# Reading substitutions in a minibinder for SufC

The target is the Fe-S cluster assembly ATPase SufC from the Asgard group.

Target sequence: MLNRVLLMTEKPLMEIRELRVEVKGVPILRGVDLLFERGKVYAVLGPNASGKSTLAKTIMGLPEYEVKGGDILFEGQSILDKNITERAKIGIAYAFQSPPTISGVTLEEFICRICPDYVCRMPEDHLMGESCTCRRELYDDFDRLGIGNLADRDLNDGFSGGEMKRSELFQVLSMRPEIMFLDEPDSGLDYDSLKIVGKELRAIKDERSTTMVIISHHRYILEFLEVDTVYILQNGQVVYTGDMSVIPELEEKGYEQFLGEVAA

Starting minibinder sequence: MEELEEIFEAAEEVLEAFAEGDIDPDDVDDLVSDLFKGVRAVISPSDEVFEREFRERLKAVLELLQKIMKLLRERRRRRRRR

Folding the sequences together gives this model.
């Protein structure tokens, strides 16, 4: 048995301590405690309006999510005084929003600017017809995600819901984050798109040490992943911490089975 | 929106420093990449992306970043031809 002291001296990647958050003066998170360790997969579940997305957006630093108490620690240091771009630079990422079309920047160009692995930042652009390893790997990744036909289109221009989610996943993975919050990755997806996204998330779990936090009220995407810890939020509080064994009960009894857990 | 203004201001500073020769082209390249990462970080979780004013400011930020990239490529091409 590894000495528990050695394991306990290793700090979590991110710790949420008694976090209280208001949006437009309305309390949404009411004392939330969560831990996210390096390289682990988490599911944050709950009914609509439980505070799931508020948690992720507060961690990203959106100013409309007003922290009224508690703390968010990243590698042991509070990030409450960091803005959105500063949090992104230290490795915190978010995905699965429906952003607008961004004219004048193609998806390929955007990926190449945000990804250290694909960037051929030569003093001069490689001309058409030149081959380089990073460009080949870039297009292989586009093909794997089934969005190669979108590479030269303006970002989000005419993307279907499924194409947009695969594009968002590619973007967040290209940033090589330490932790990524995937907000409703399976919402509005057809089965084929769900399989592509799920397989990619599984591959990331197998190949990288990125911490993944899946925020959802559905379980479909979780079937592709070995989830290490499940948190259930209800009414802005954590009402369950455990493993996937809760899912059958959740399907049978719903979230109502947890009402009163925190108040008692 | 405040974070978009901060990104815009940072991009203006990079452009000015580059134009005056006060900054290495390789450092410009890295700074521009950081600013694109900031753009993604601001727009990805935001509900404001559907507001006209937000989108107009985002366009201005992206045009400024593309201008810097164009000037960087032009300077690198001139040096290679020598």
């Amino acid at each position: 048995m590894l000495n528990r002291v050695l394991l306990m001296t290793e700090k979590p990647l991110m710790e949420i301590r008694e976090l209280r958050v208001e949006v437009k003066g309305v309390p949404i998170l009411r004392g939330v405690d969560l831990l996210f360790e390096r390289g682990k997969v988490y599911a944050v579940l709950g009914p609509n309006a439980s505070g799931k997305s508020t948690l992720a957006k507060t961690i990203m630093g959106l100013p409309e999510y007003e922290v009224k108490g508690g703390d968010i620690l990243f590698e042991g240091q509070s990030i409450l005084d960091k803005n959105i771009t500063e949090r992104a630079k230290i490795g915190i990422a978010y995905a699965f929003q429906s952003p607008p079309t961004i004219s004048g920047v193609t998806l390929e160009e955007f990926i190449c600017r945000i990804c250290p692995d694909y960037v051929c930042r030569m003093p001069e652009d490689h001309l058409m017809g030149e081959s380089c390893t990073c460009r080949r790997e870039l297009y292989d990744d586009f093909d794997r995600l089934g969005i190669g036909n979108l590479a030269d289109r303006d970002l989000n221009d005419g993307f279907s819901g499924g194409e947009m989610k695969r594009s968002e996943l590619f973007q967040v993975l290209s940033m090589r984050p330490e932790i990524m919050f995937l907000d409703e990755p399976d919402s509005g997806l057809d089965y084929d798109s769900l399989k592509i996204v799920g397989k990619e998330l599984r591959a990331i779990k197998d190949e990288r040490s990125t911490t993944m936090v899946i925020i959802s009220h559905h379980r479909y995407i979780l079937e592709f992943l070995e989830v290490d810890t499940v948190y259930i939020l209800q009414n802005g509080q954590v009402v369950y911490t455990g493993d996937m064994s809760v899912i059958p009960e959740l399907e049978e009894k719903g979230y109502e089975q947890f009402l009163g857990e925190v108040a008692a | 929106m405040e974070e978009l203004e901060e990104i815009f201001e940072a991009a203006e500073e990079v452009l000015e420093a580059f134009a005056e020769g006060d900054i290495d082209p390789d450092d410009v390249d890295d700074l521009v990449s950081d600013l694109f990462k900031g753009v993604r970080a601001v727009i990805s979780p935001s509900d404001e992306v559907f507001e006209r004013e937000f989108r107009e400011r985002l366009k201005a930020v992206l045009e400024l970043l593309q201008k810097i990239m164009k000037l960087l490529r032009e300077r690198r091409r001139r040096r290679r031809r020598r």

All structures and binding effects here are predicted by computation, not measured in a laboratory.

## 1. Ile43Val, Arg76Gln and Arg80Met

Problem: Is it true that these binder substitutions would leave binding unaffected?

Solution: Yes, predicted binding essentially matches the reference, the best design so far, which remains the starting sequence. Binder position 43, in helix 2, only grazes the target with either side chain. In helix 3, Gln76 and Met80 settle against target Pro123 without evident benefit.

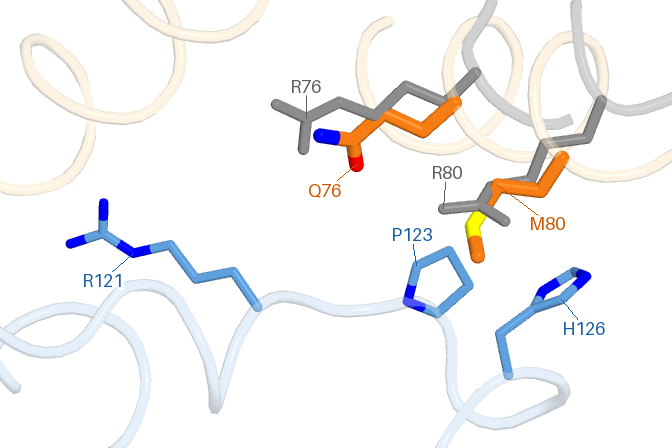
Binder Arg76Gln and Arg80Met near target Arg121, Pro123 and His126, with old side chains gray, new ones orange and target residues blue. These views use one predicted model apiece and draw its polar contacts as dashes; the discussion ignores those that don't recur across predictions.

## 2. Asp30Glu, Ser44His and Arg80Lys

Problem: Suppose we introduce these substitutions together. What happens to binding?

Solution: Predicted binding stays put, as does the reference. In helix 2, Glu30 loses the salt bridge to target Arg121. His44 trades serine's hydrogen bond to the target Tyr94 backbone for packing against Met60, Leu62 and Phe96, so gains may offset losses. Position 80 stays unengaged.

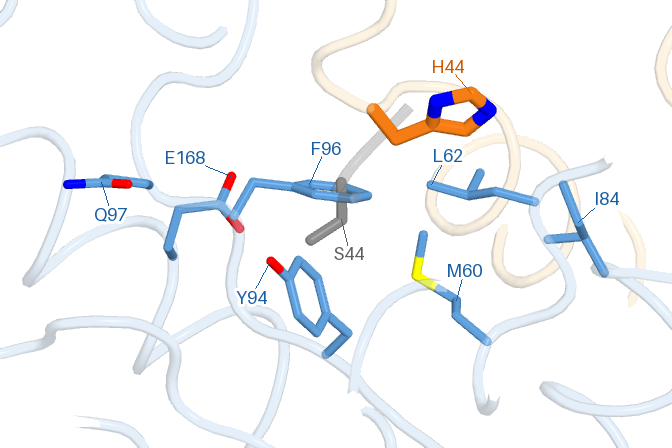
Binder Ser44His with target Met60, Leu62, Tyr94 and Phe96.

## 3. Arg73Gln

Problem: Would Arg73Gln likely compromise the binder's hold?

Solution: Unlikely; the modelled hold stays about the same. Neither side chain makes lasting target contact from this helix 3 position, so the charge appears dispensable. The reference stands.

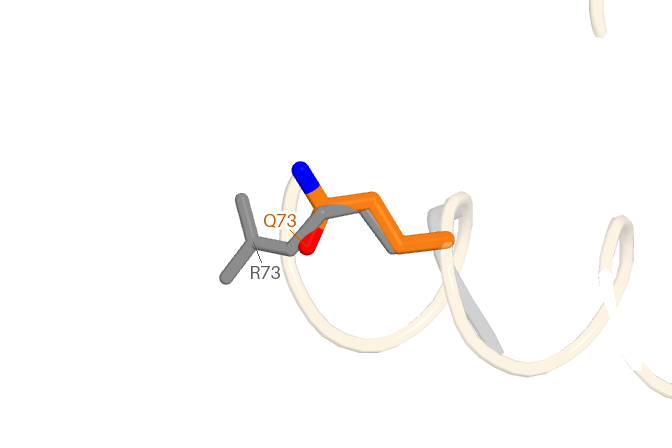
Binder Arg73Gln, with no target residue close enough to draw.

## 4. Arg73Phe

Problem: Should Arg73Phe be considered a gain-of-binding variant?

Solution: No, it is predicted to be neutral and is not kept. The ring reaches target Leu127, which arginine does not, but this isolated hydrophobic contact seems to add little.

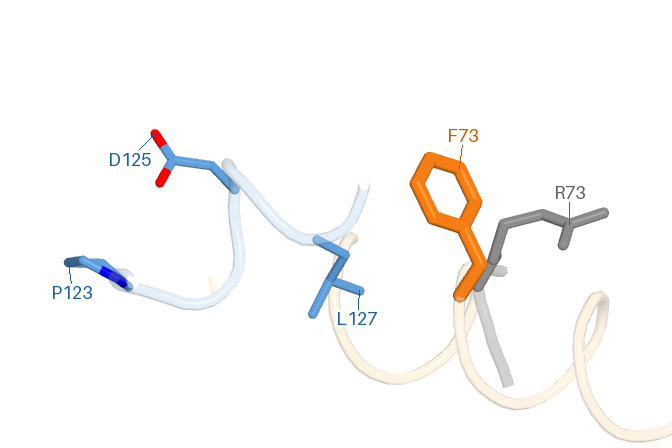
Binder Arg73Phe near target Pro123, Asp125 and Leu127.

## 5. Asp29Glu

Problem: Is it true that Asp29Glu would leave binding unaffected?

Solution: No, predicted binding rises greatly, and this design becomes the reference. The helix 2 acid switches its salt bridge from target Arg113 to Arg121. Meanwhile, binder Val39 gains packing on target Phe110, and binder Phe50 on Pro99 and Pro100. The extra methylene may let the binder seat better against these nonpolar surfaces.

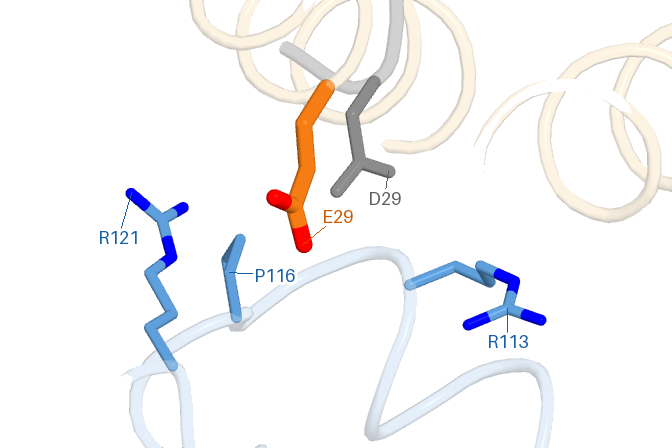
Binder Asp29Glu with target Arg113, Pro116 and Arg121.

## 6. Lys37Arg, Arg40Tyr and Met69Glu

Problem: What happens to binding if we introduce all three?

Solution: Predicted binding increases, giving a new reference. In helix 2, Arg37 still lies against target Ile114 and Met175 and adds a hydrogen bond to the Ile114 backbone. Tyr40 gives up arginine's hydrogen bonds to target Glu168 and Gln171, keeps the one to the Tyr94 backbone, and extends its packing to Val172. An aromatic ring plausibly suits this largely hydrophobic patch. In helix 3, Glu69 adds a salt bridge to target Arg113, which methionine merely rests against. No single substitution can claim the credit.

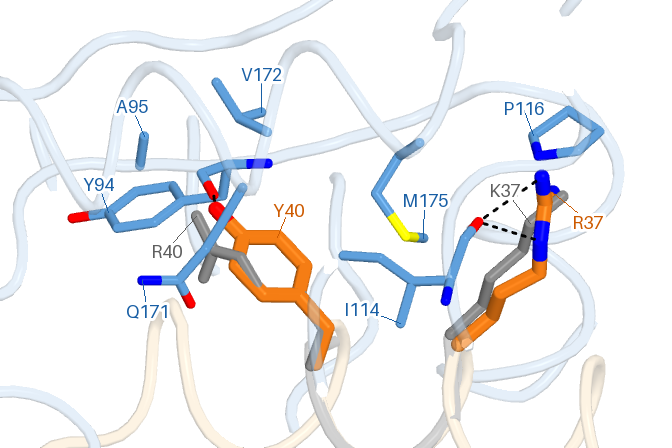
Binder Arg40Tyr and Lys37Arg with target Tyr94, Ile114, Gln171, Val172 and Met175.

## 7. Ile43Met

Problem: Would Ile43Met likely compromise the binder's hold?

Solution: Yes, the predicted hold weakens sharply, so the reference stands. Isoleucine just brushes target Ile102, whereas methionine presses against Pro99, Pro100, Ile102, Phe110 and Leu155. However, binder Ser44 and Pro45 lose their hydrogen bonds to target Tyr94 and Lys57. Since design 1 tolerates valine, the longer chain probably pushes its neighbors out of place.

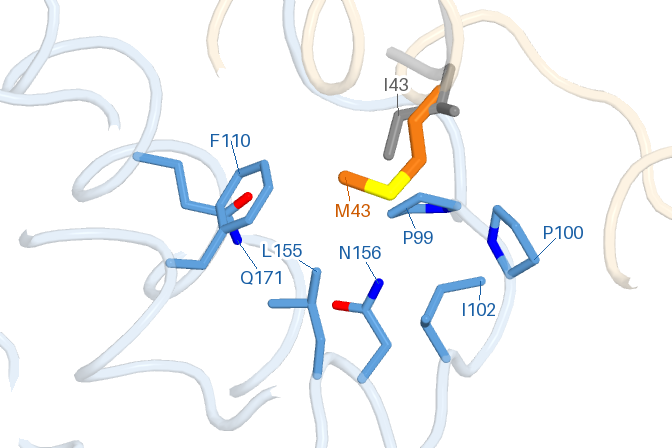
Binder Ile43Met with target Pro99, Pro100, Ile102, Phe110 and Leu155.

## 8. Asp34Ala, Arg37His and Tyr40Phe

Problem: Should this helix 2 combination be considered a gain-of-binding variant?

Solution: No, it loses a great deal of predicted binding and is set aside. Ala34 gives up a faint contact with target Lys89. His37 touches target Ala88 and Met175 but loses arginine's contacts with Ile114. Phe40 packs like tyrosine but, lacking the hydroxyl, makes no hydrogen bond to the target Tyr94 backbone. The missing hydrogen bonds are plausible causes, though the effects cannot be separated.

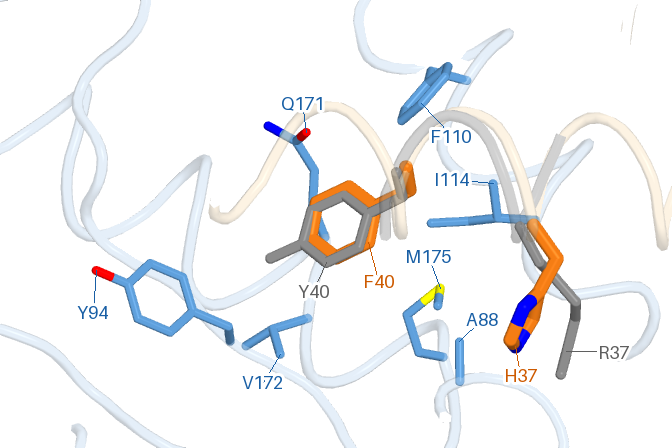
Binder Tyr40Phe and Arg37His with target Ala88, Tyr94, Phe110, Ile114 and Met175.

## 9. Arg76Phe

Problem: Is it true that Arg76Phe would leave binding unaffected?

Solution: Yes, predicted binding is essentially unchanged, and the reference stays. Neither residue engages the target steadily, suggesting that this part of helix 3 contributes little.

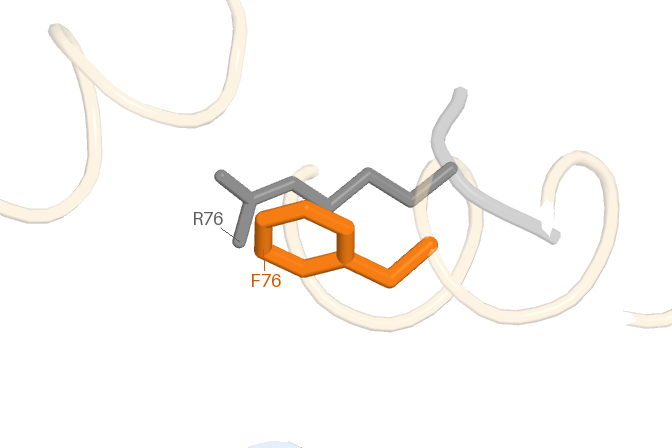
Binder Arg76Phe, with no target residue within drawing range.

## 10. Ser44Leu

Problem: Suppose we introduce Ser44Leu. What happens to binding?

Solution: Predicted binding decreases, so serine stays. Leucine touches target Pro99 but forfeits serine's packing and hydrogen bond at Tyr94. Histidine also loses that bond in design 2, on an earlier reference, without a net cost; perhaps its broader packing compensates where leucine's cannot.

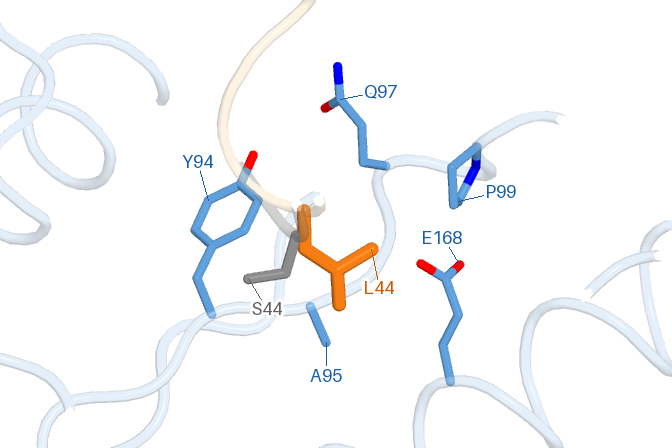
Binder Ser44Leu with target Tyr94, Gln97 and Pro99.

## 11. Pro45Ala

Problem: Would Pro45Ala likely compromise the binder's hold?

Solution: Unlikely; the modelled hold tightens, and this design becomes the reference. At the end of helix 2, alanine keeps the backbone hydrogen bond to target Lys57 and the packing on Met60 and Tyr94, but loses Leu62. Elsewhere some contacts appear, including binder Tyr40 against target Ile114, while others vanish. Removing proline's ring may relax the backbone, but the contacts offer no clear explanation.

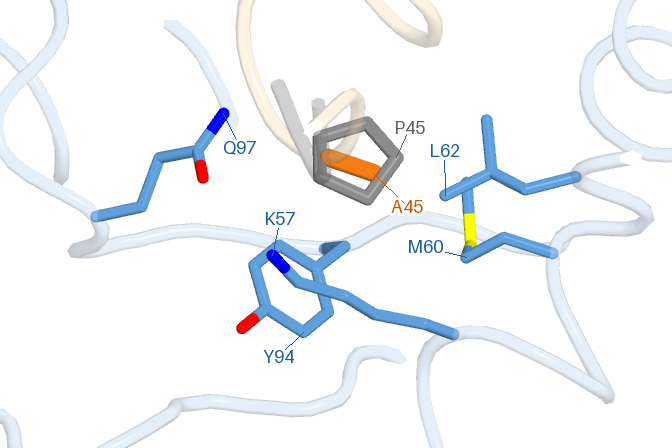
Binder Pro45Ala with target Lys57, Met60, Leu62 and Tyr94.

## 12. Asp47Trp

Problem: Should Asp47Trp be considered a gain-of-binding variant?

Solution: No, predicted binding falls steeply, and the reference holds. In the binder's loop, aspartate forms a salt bridge with target Lys57 and a hydrogen bond with Tyr65, despite the like charge of nearby Glu64. Tryptophan instead lies along target Gln97 to Pro100, which apparently cannot replace those polar anchors.

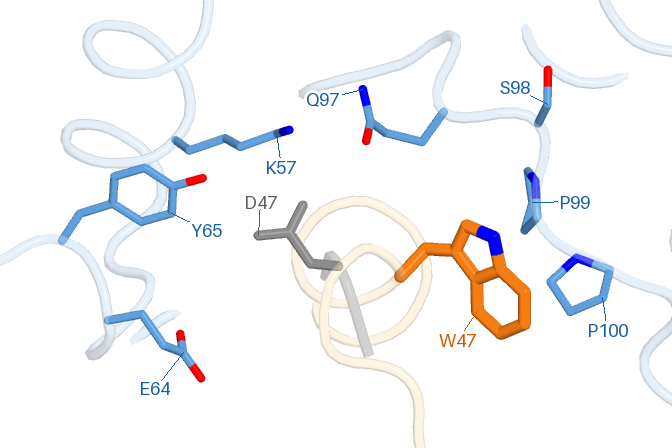
Binder Asp47Trp with target Lys57, Glu64, Tyr65 and Gln97 to Pro100.

## 13. Glu2Gln

Problem: Is it true that Glu2Gln would leave binding unaffected?

Solution: Yes, the predictions are about equal, and the reference is retained. Both side chains rest on target Pro63 from helix 1, a contact that seems to need no charge.

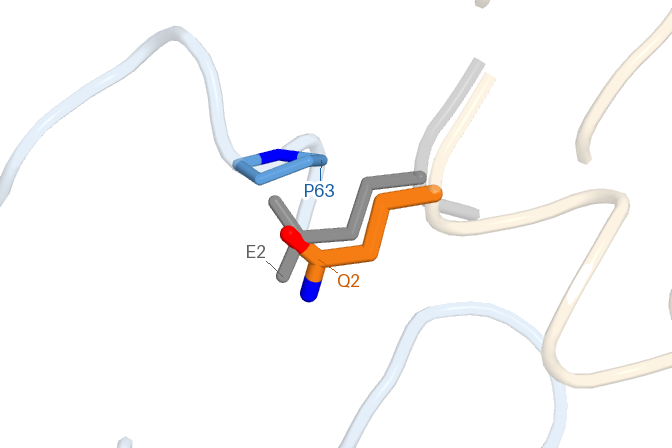
Binder Glu2Gln beside target Pro63.

## 14. Leu35Asn

Problem: What happens to binding if we introduce Leu35Asn?

Solution: Predicted binding decreases markedly, so leucine stays. Leucine only skims target Thr85, while asparagine hydrogen-bonds to Lys89. But the binder shifts on the target, losing its Asp34 salt bridge to Lys89 and its Arg37 packing on Ile114. Leucine may support helix 2 within the binder's own fold, a role asparagine fills poorly.

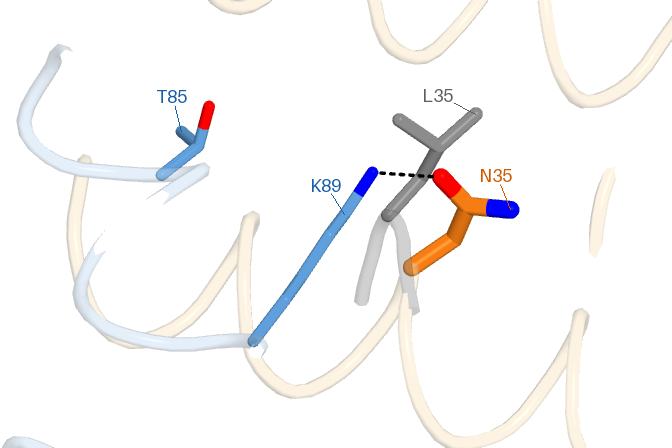
Binder Leu35Asn with target Thr85 and Lys89.

## 15. Lys59Met

Problem: Would Lys59Met likely compromise the binder's hold?

Solution: Unlikely; the predicted hold is much the same, and the reference stands. From helix 3, methionine packs against target Ser103, which lysine hardly reaches, but this small polar partner probably offers little hydrophobic reward.

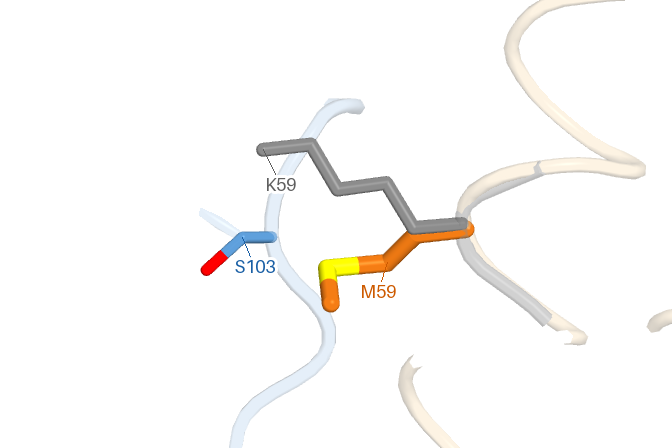
Binder Lys59Met beside target Ser103.

## What this target wants from a binder

Design 11 is the best overall, carrying Asp29Glu, Lys37Arg, Arg40Tyr, Pro45Ala and Met69Glu. It is predicted to bind far better than the start, with a confidently modelled interface.

Final sequence: MEELEEIFEAAEEVLEAFAEGDIDPDDVEDLVSDLFRGVYAVISASDEVFEREFRERLKAVLELLQKIEKLLRERRRRRRRR

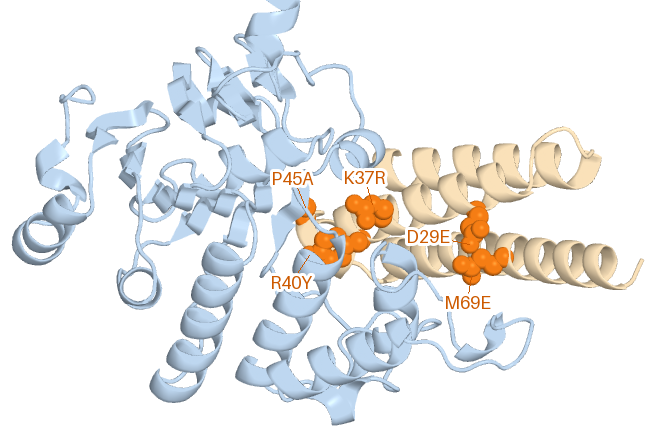
The final complex, with the target pale blue, the binder pale orange and side chains that differ from the start as orange spheres.

The predictions favor an interface carried by binder helix 2 and the following loop. Position 40 suits an aromatic ring with a hydrogen-bonding group, lying against target Phe110, Ile114, Val172 and Met175 while reaching the Tyr94 backbone. Arginine suits position 37, also bonding to target backbone, although both preferences come from combined substitutions. Positions 43 to 45 favor compact residues: isoleucine or valine, then serine, then alanine. Binder Phe50 covers target Pro99 and Pro100.

Around this core, the favored design places acids opposite target bases: Asp47 with Lys57, Asp34 with Lys89, and Glu69 with Arg113. Glutamate is strongly preferred to aspartate at binder position 29, although its salt bridge does not persist in the final model.

The predictions argue against methionine at binder position 43, leucine at 44, tryptophan at 47 and asparagine at 35, while the substitutions tried at 2, 59, 73, 76 and 80 make little difference. Above all, they discourage gaining new contacts at the expense of established hydrogen bonds and salt bridges.